A surface that mixes greasy side chains with charges and exposed backbone poses a hard chemical problem: a binder must cover the nonpolar parts while replacing the water it strips from the polar ones. The target here, a CARD domain-containing protein from Amphimedon queenslandica, offered such a surface across its helices and loops. All structures, and the effects of all mutations, were inferred from computed predictions rather than measured.

Target sequence: MSLSDPVNINRSPPTAPFPPTQNSTFRGDIAHKAMTECTGMIKDYGIDNIHFLVDKLLEHKIISERKKKEITDGYTRQTAGERMDELLHIISSSIKMDGEVFGIFIDILREEGTRVTNALAGKLMEKYKE

Starting nanobody, numbered sequentially rather than by an antibody scheme: QVQLQESGGGLVQAGGSLRLSCAASGRTSSLYGMGWFRQAPGKEREFVATIVGRYGNTYYTDSVKGRFTISRDNAKNTVYLQMNSLKPDDTAVYYCAAAEWVLSSASDLDNYDYWGQGTQVTVSS

The two are predicted to dock like this:
Amino acid sequence: MSLSDPVNINRSPPTAPFPPTQNSTFRGDIAHKAMTECTGMIKDYGIDNIHFLVDKLLEHKIISERKKKEITDGYTRQTAGERMDELLHIISSSIKMDGEVFGIFIDILREEGTRVTNALAGKLMEKYKE
Amino acid sequence: QVQLQESGGGLVQAGGSLRLSCAASGRTSSLYGMGWFRQAPGKEREFVATIVGRYGNTYYTDSVKGRFTISRDNAKNTVYLQMNSLKPDDTAVYYCAAAEWVLSSASDLDNYDYWGQGTQVTVSS
Repeated sequence: MSLSDPVNINRSPPTAPFPPTQNSTFRGDIAHKAMTECTGMIKDYGIDNIHFLVDKLLEHKIISERKKKEITDGYTRQTAGERMDELLHIISSSIKMDGEVFGIFIDILREEGTRVTNALAGKLMEKYKE
Repeated sequence: QVQLQESGGGLVQAGGSLRLSCAASGRTSSLYGMGWFRQAPGKEREFVATIVGRYGNTYYTDSVKGRFTISRDNAKNTVYLQMNSLKPDDTAVYYCAAAEWVLSSASDLDNYDYWGQGTQVTVSS
């Protein structure tokens, strides 16, 4: 099946053509809880970095071009905090449906590789493992 | 561009079973998930089931849980809906849908990018 094959830059095949090790698979319910427990840190990061974050989420097909415009183009009268709340809701809902989205989010943070984003990725993983 | 073709619909007595198939063709390598919606006469199209992602996570509307099973055959780019214990209320046109994007909601029609023509399921008496 080609639904998760990386013809797009970020996705692989479906239903276990490579069965993951336990460390390579995220459970959506646990990952969603980890996201919820880190909401403040994620929001603080995202308010100052929302355009970069949205571009990376689009690149990984986690959000559509239409959703990117809705969050970033400002034809609505949302504050930066309200935009980030909407984005975080979308990401967290997607993670609850599919734990692999959590891994992609961690990868986005580590790809940026600053002290702040590495600390956030580490905290998210810490909360996931609790 | 992706084309979706449903098959397997028909007339069946209450309590019976049907298996729907949906074959995807075209640029299928970018698909994230596939699923089924249905529309009864005079009603809005409603979510039935979807299967998404690398590991094939599945989601169902409450009224079909325990009776319907969604599955897929990755080699054939095909998803199936096994429908058991059918009721007259299951009578509808069933539509296959496919998404290129990660879903934030299984039931939101706007998350699905491609649609089939539909196949009629009629459950009698």

All three binding loops reached the target in this first lead. In CDR1, Y32 hydrogen-bonded to target D98. CDR2 met target M97 and E100, while CDR3 lay along target K61 to S64 and also reached M97.

Trial 1 combined S29H and S105F, and the prediction placed the pair below the current lead. Binder S29, in CDR1, had no stable partner, and S105, in CDR3, only grazed target M97. The variant could not be positioned reliably. Rings may have been too bulky in place of these serines, but such sparse contacts did not explain the loss.

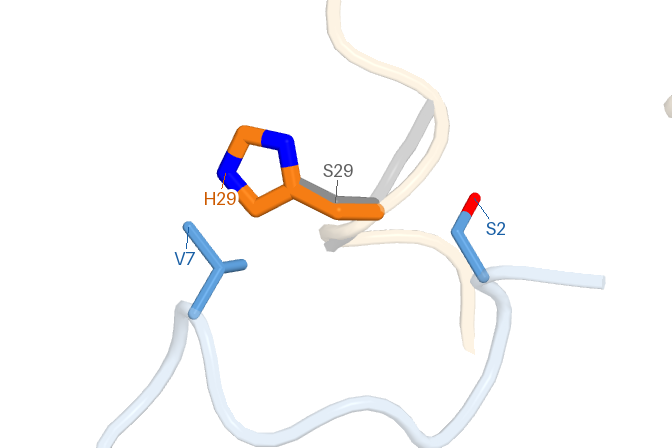
S29H overlaid on the earlier pose near target S2 and V7, with the old side chain gray, the new one orange and target residues blue. Throughout, dashed lines are the polar contacts of just the one model drawn; the discussion ignores those that don't recur across predictions.

Trial 2 paired R54W with S104L, which the calculations indicated strongly disfavored complex formation. In CDR2, R54 had formed a salt bridge with target E100, something neutral tryptophan cannot do. In CDR3, S104 had brushed target I90, S93, S94 and M97, where leucine might have been crowded. No trustworthy pose emerged, and either mutation could have been responsible.

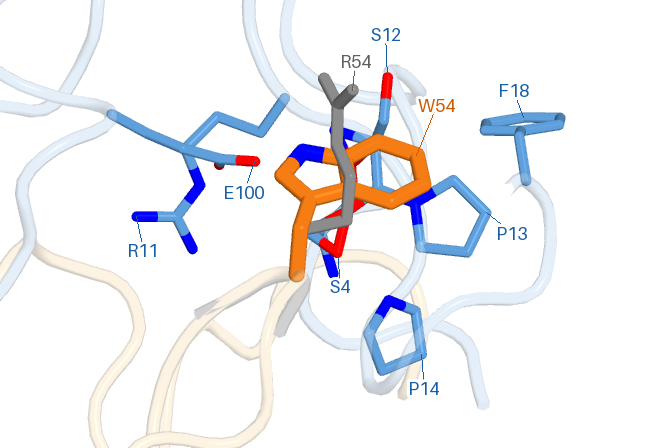
R54W overlaid on the earlier pose, with target R11, F18 and E100.

Swapping in G53W and Y59L in trial 3 was expected to leave a weaker binder. Both sat in CDR2, where G53 had lightly touched target D98 and Y59 had both rested against target M97 and hydrogen-bonded to its backbone. Leucine lacks tyrosine's hydroxyl, and tryptophan demands far more room than glycine. Both were plausible costs, though the new arrangement remained uncertain.

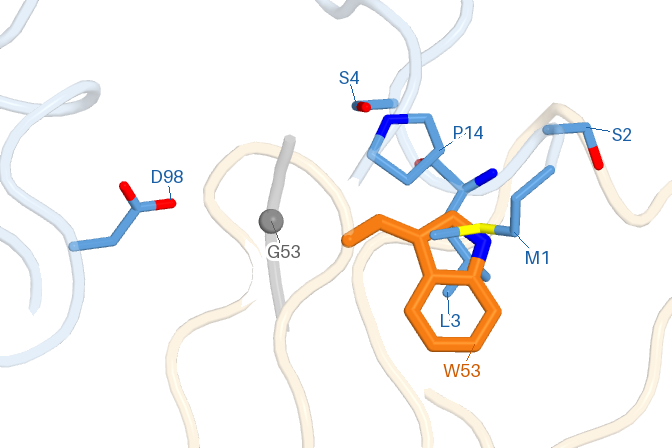
G53W overlaid on the earlier pose, with target P14 and D98.

For Y59L with L103D, in trial 4, the predicted binding outlook was strongly negative. Binder L103, in CDR3, had leaned on target M97 while its backbone hydrogen-bonded to target S94. No dependable pose was found, but burying aspartate's charge beside methionine would be costly. That could explain why this pair fared worse than the previous one, which shared Y59L.

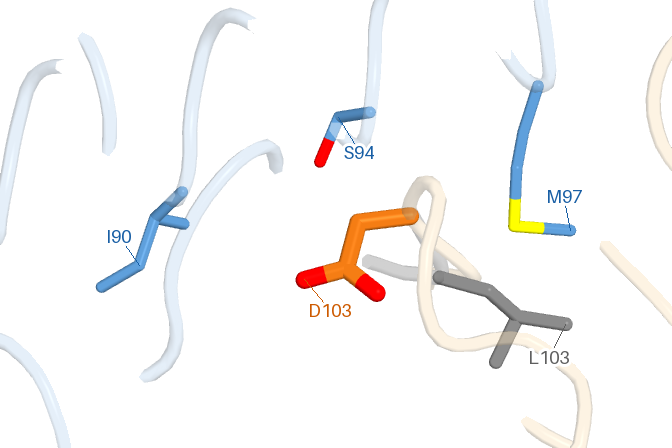
L103D overlaid on the earlier pose, with target I90, S94 and M97.

Relative to the current lead, W101L and L103P in trial 5 made the modelled interaction much weaker. In CDR3, W101 had spread across target L58, K61, I63 and S64, and leucine offered no comparable flat ring. Proline restricts the backbone and removes its amide hydrogen, which might have disturbed the bond from binder position 103 to target S94. Without a reliable pose, these remained inferences.

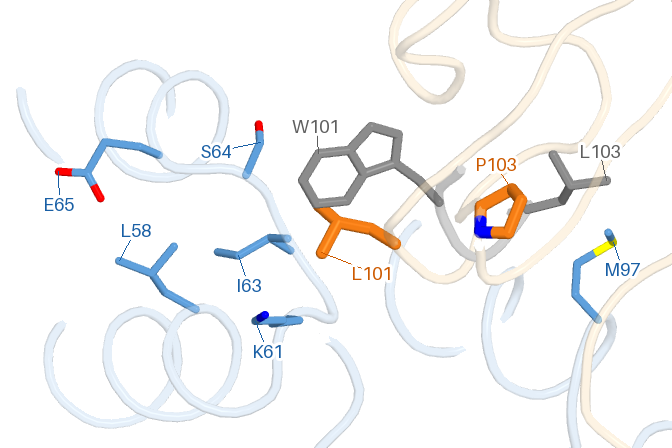
W101L and L103P, with target L58, K61, I63, S64 and M97.

Trial 6 made two CDR1 mutations, L31I and G33A, and the prediction placed them about level with the current lead. Binder L31 had only skimmed target R11, and I31 found no lasting partner. Neither glycine nor alanine at position 33 held a contact. The pose moved, but these modest changes away from the main contacts appeared to be tolerated together.

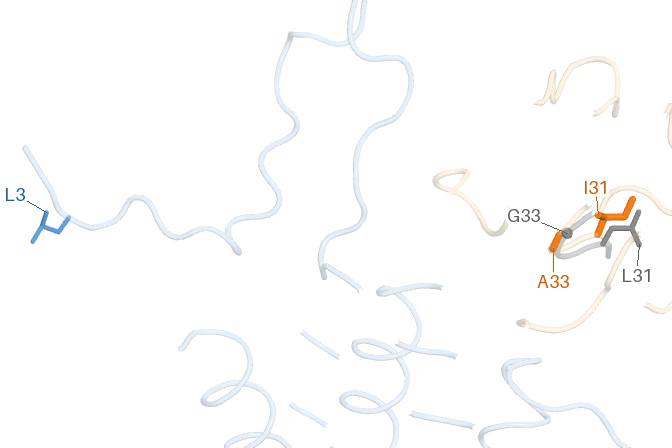
L31I and G33A, with target L3.

In trial 7, the calculations indicated that S104N with S105I disfavored complex formation. Both CDR3 serines had sat just within reach of target M97, with S104 also near target I90, S93 and S94. The variant had no well-defined placement. One reading was that this stretch ran too close to the target helix to accept two larger side chains.

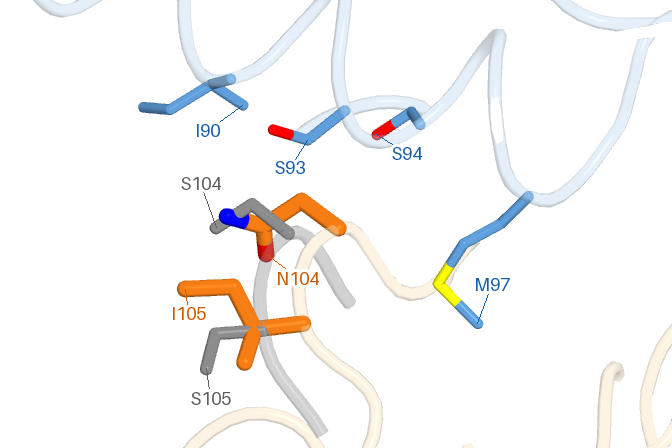
S104N and S105I, with target I90, S93, S94 and M97.

Trial 8 swapped in W101L and L103M, which were predicted to leave a weaker binder. Again the ring lying against target I63 and S64 was removed, and no convincing pose resulted. Methionine, unlike proline, kept an ordinary backbone and a long nonpolar side chain for target M97, which may explain the milder loss than in trial 5.

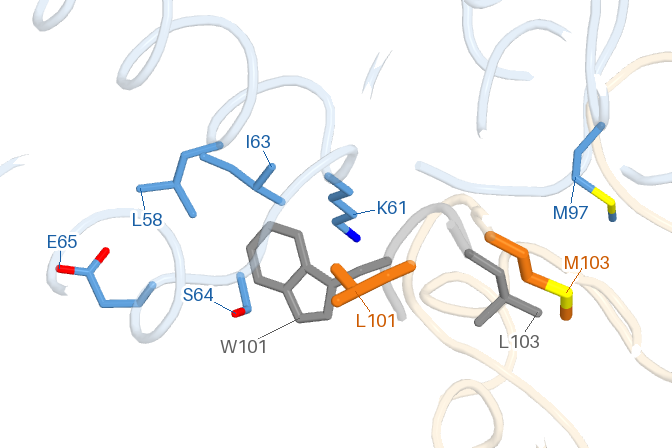
W101L and L103M, with target K61, I63, S64 and M97.

For Y55R with W101H, in trial 9, the computed binding outlook was strongly positive, and the variant became the current lead. In CDR2, Y55 had rested on target E100, whereas R55, in a shifted pose, only grazed target T25 and E100. H101 kept tryptophan's contacts with target I63 and S64 but not those with L58 and K61.

These contacts did not by themselves explain the gain. Arginine may have suited the negative charge of E100, and histidine's smaller, more polar ring may have fitted better beside S64. Neither mutation was tested alone, and both were carried forward.

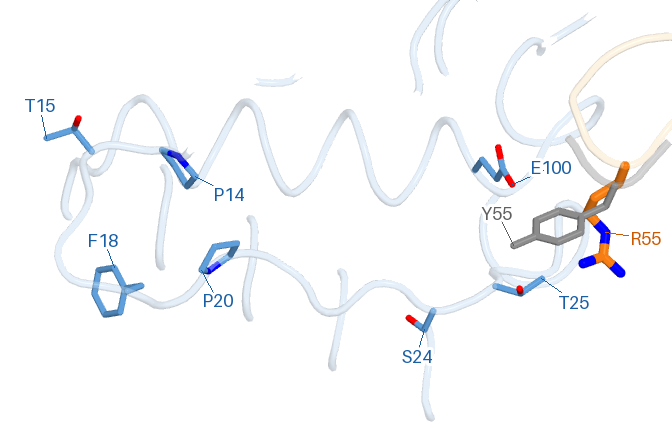
Y55R, with target F18, S24, T25 and E100.

Relative to this new lead, L103I and D110G in trial 10 made the predicted interaction stronger, and both were kept. In the trial 9 design, L103 had still touched target M97 but no longer hydrogen-bonded to target S94. With I103 the pose shifted and that backbone bond returned, perhaps because isoleucine's branch near the main chain steadied the loop. Farther along CDR3, D110 had made a backbone hydrogen bond to target R66, which G110 merely brushed. Glycine's flexibility or the removal of a charge could also have helped.

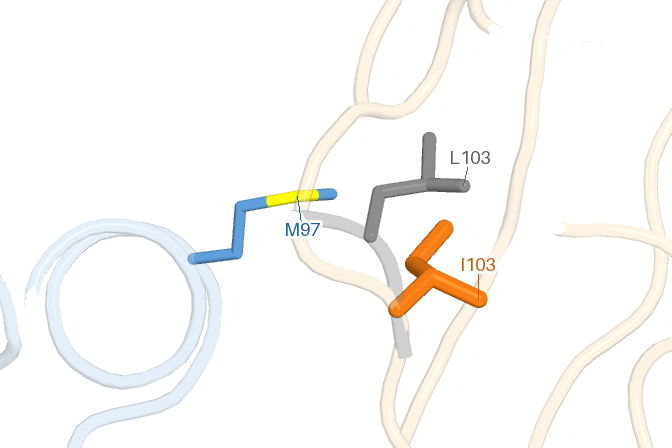
L103I, with target M97.

Trial 11 combined G33A with the reversal I103L, and the prediction placed it far below the current lead. The pose moved, and leucine stayed against target M97 but lost the backbone bond to S94. Binder position 33 again made no lasting contact. Since G33A had been tolerated in trial 6, suspicion fell mainly on leucine, although alanine might have behaved differently in this background.

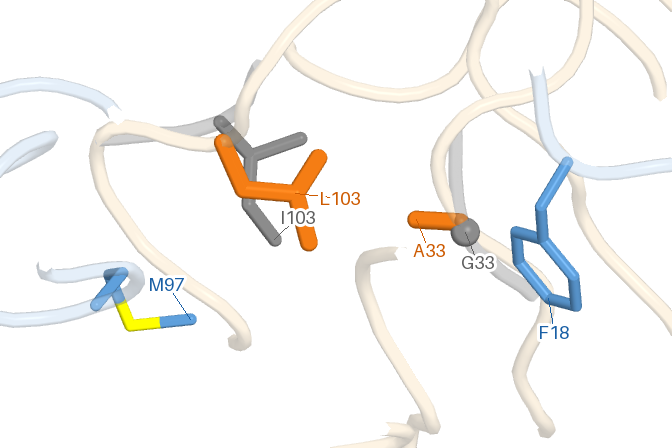
I103L and G33A, with target F18 and M97.

Trial 12 introduced V52Y and S104T, which the calculations indicated disfavored complex formation. In CDR2, V52 had scarcely reached target M97, whereas Y52 pressed against it and hydrogen-bonded to its backbone. T104 added target S93 to serine's contact with I90, and binder R55 gained a hydrogen bond to target T25. In the shifted pose, however, binder N57 and Y59 both lost their bonds to the M97 backbone, and Y59 lost its packing there. The new tyrosine seemed to have displaced a better arrangement than it supplied.

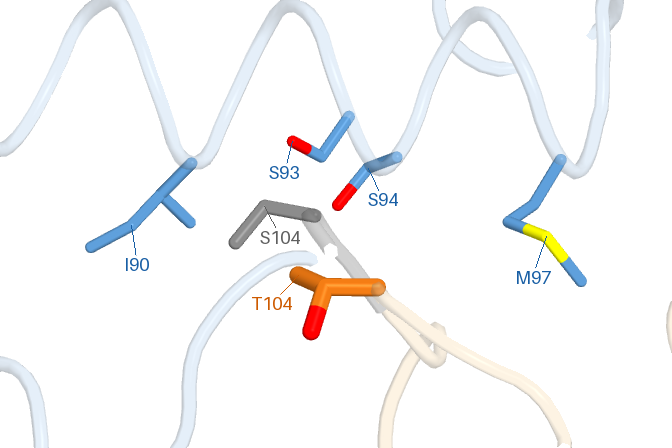
S104T, with target I90, S93, S94 and M97.

Swapping in S29D and I103P in trial 13 was expected to weaken binding. Binder S29 had grazed target P17, while D29 made a backbone hydrogen bond to target K61. P103 lost the bond to target S94 and most of its contact with M97. As the pose shifted, binder V52 and A106 settled on M97 and Y59 bonded to the backbone of target K96, but binder V102 and S104 left target V101 and I90, respectively. The gains apparently did not repay the loosening of CDR3.

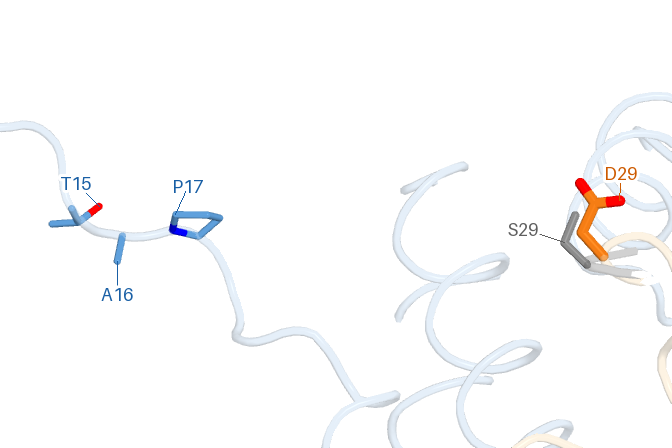
S29D, with target T15, A16 and P17.

For S29I with R54Y, in trial 14, the predicted binding outlook was negative. Binder position 29 merely traded a glancing contact with target P17 for others with T15 and A16. R54 had lain against target T21 and formed the salt bridge with E100, whereas Y54 only skimmed target F18, P20 and E100. The pose moved, and binder I103 lost its bond to target S94. The missing positive charge was a likely contributor, consistent with trial 2.

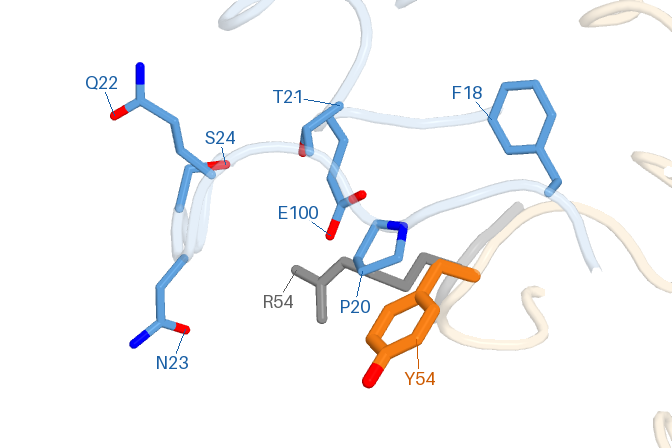
R54Y, with target F18, P20, T21 and E100.

Relative to the current lead, G33D and R54Y in trial 15 made the modelled interaction much weaker. No reliable pose was obtained, but tyrosine again could not supply the salt bridge to target E100. Although binder G33 had no steady partner, aspartate added bulk and negative charge beside Y32, the partner of acidic target D98, which may have deepened the loss.

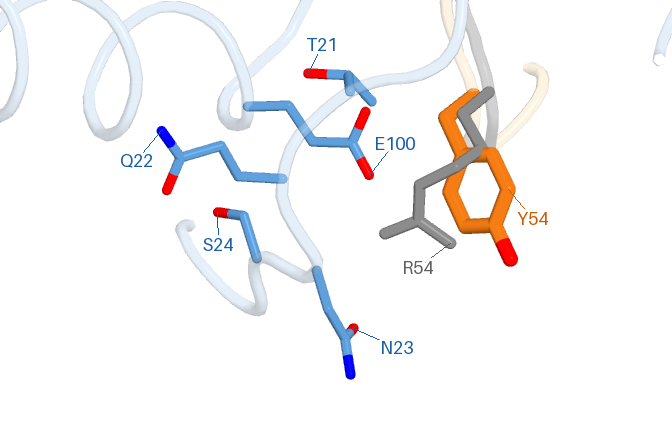
R54Y overlaid on the earlier pose, with target T21, S24 and E100.

The best design overall came from trial 10 and carried Y55R, W101H, L103I and D110G. It was predicted to bind far better than the starting nanobody, with moderate confidence in its modelled interface.

Final sequence: QVQLQESGGGLVQAGGSLRLSCAASGRTSSLYGMGWFRQAPGKEREFVATIVGRRGNTYYTDSVKGRFTISRDNAKNTVYLQMNSLKPDDTAVYYCAAAEHVISSASDLGNYDYWGQGTQVTVSS

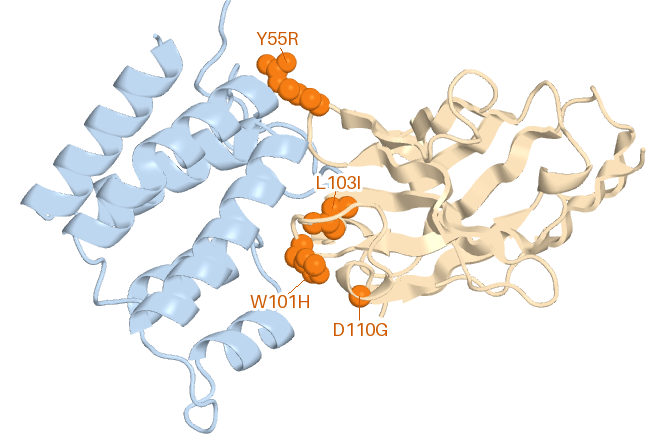
The final complex, with the target pale blue, the binder pale orange and side chains that differ from the start as orange spheres.

The predictions favored a binder that held target M97 with both packing and hydrogen bonds: Y59 and I103 lay against it, while N57 and Y59 bonded to its backbone. Nearby, binder Y32 bonded to target D98. Around target E100 they favored positive side chains, with R54 making the salt bridge and R55, in the final pose, also bonding to the backbone of target S24. In CDR3 they favored a compact polar ring at 101, branched nonpolar residues at 102 and 103 with backbone bonds to target K61 and S94, and a small serine at 104 against target I90.

The features to avoid, all inferred from paired mutations, were uncharged rings at binder position 54, leucine at 59 or 101, aspartate at 33 or 103, proline at 103, and extra bulk at 52, 53, 104 or 105. New contacts were also disfavored when they came at the expense of the existing hydrogen bonds to target M97 and S94.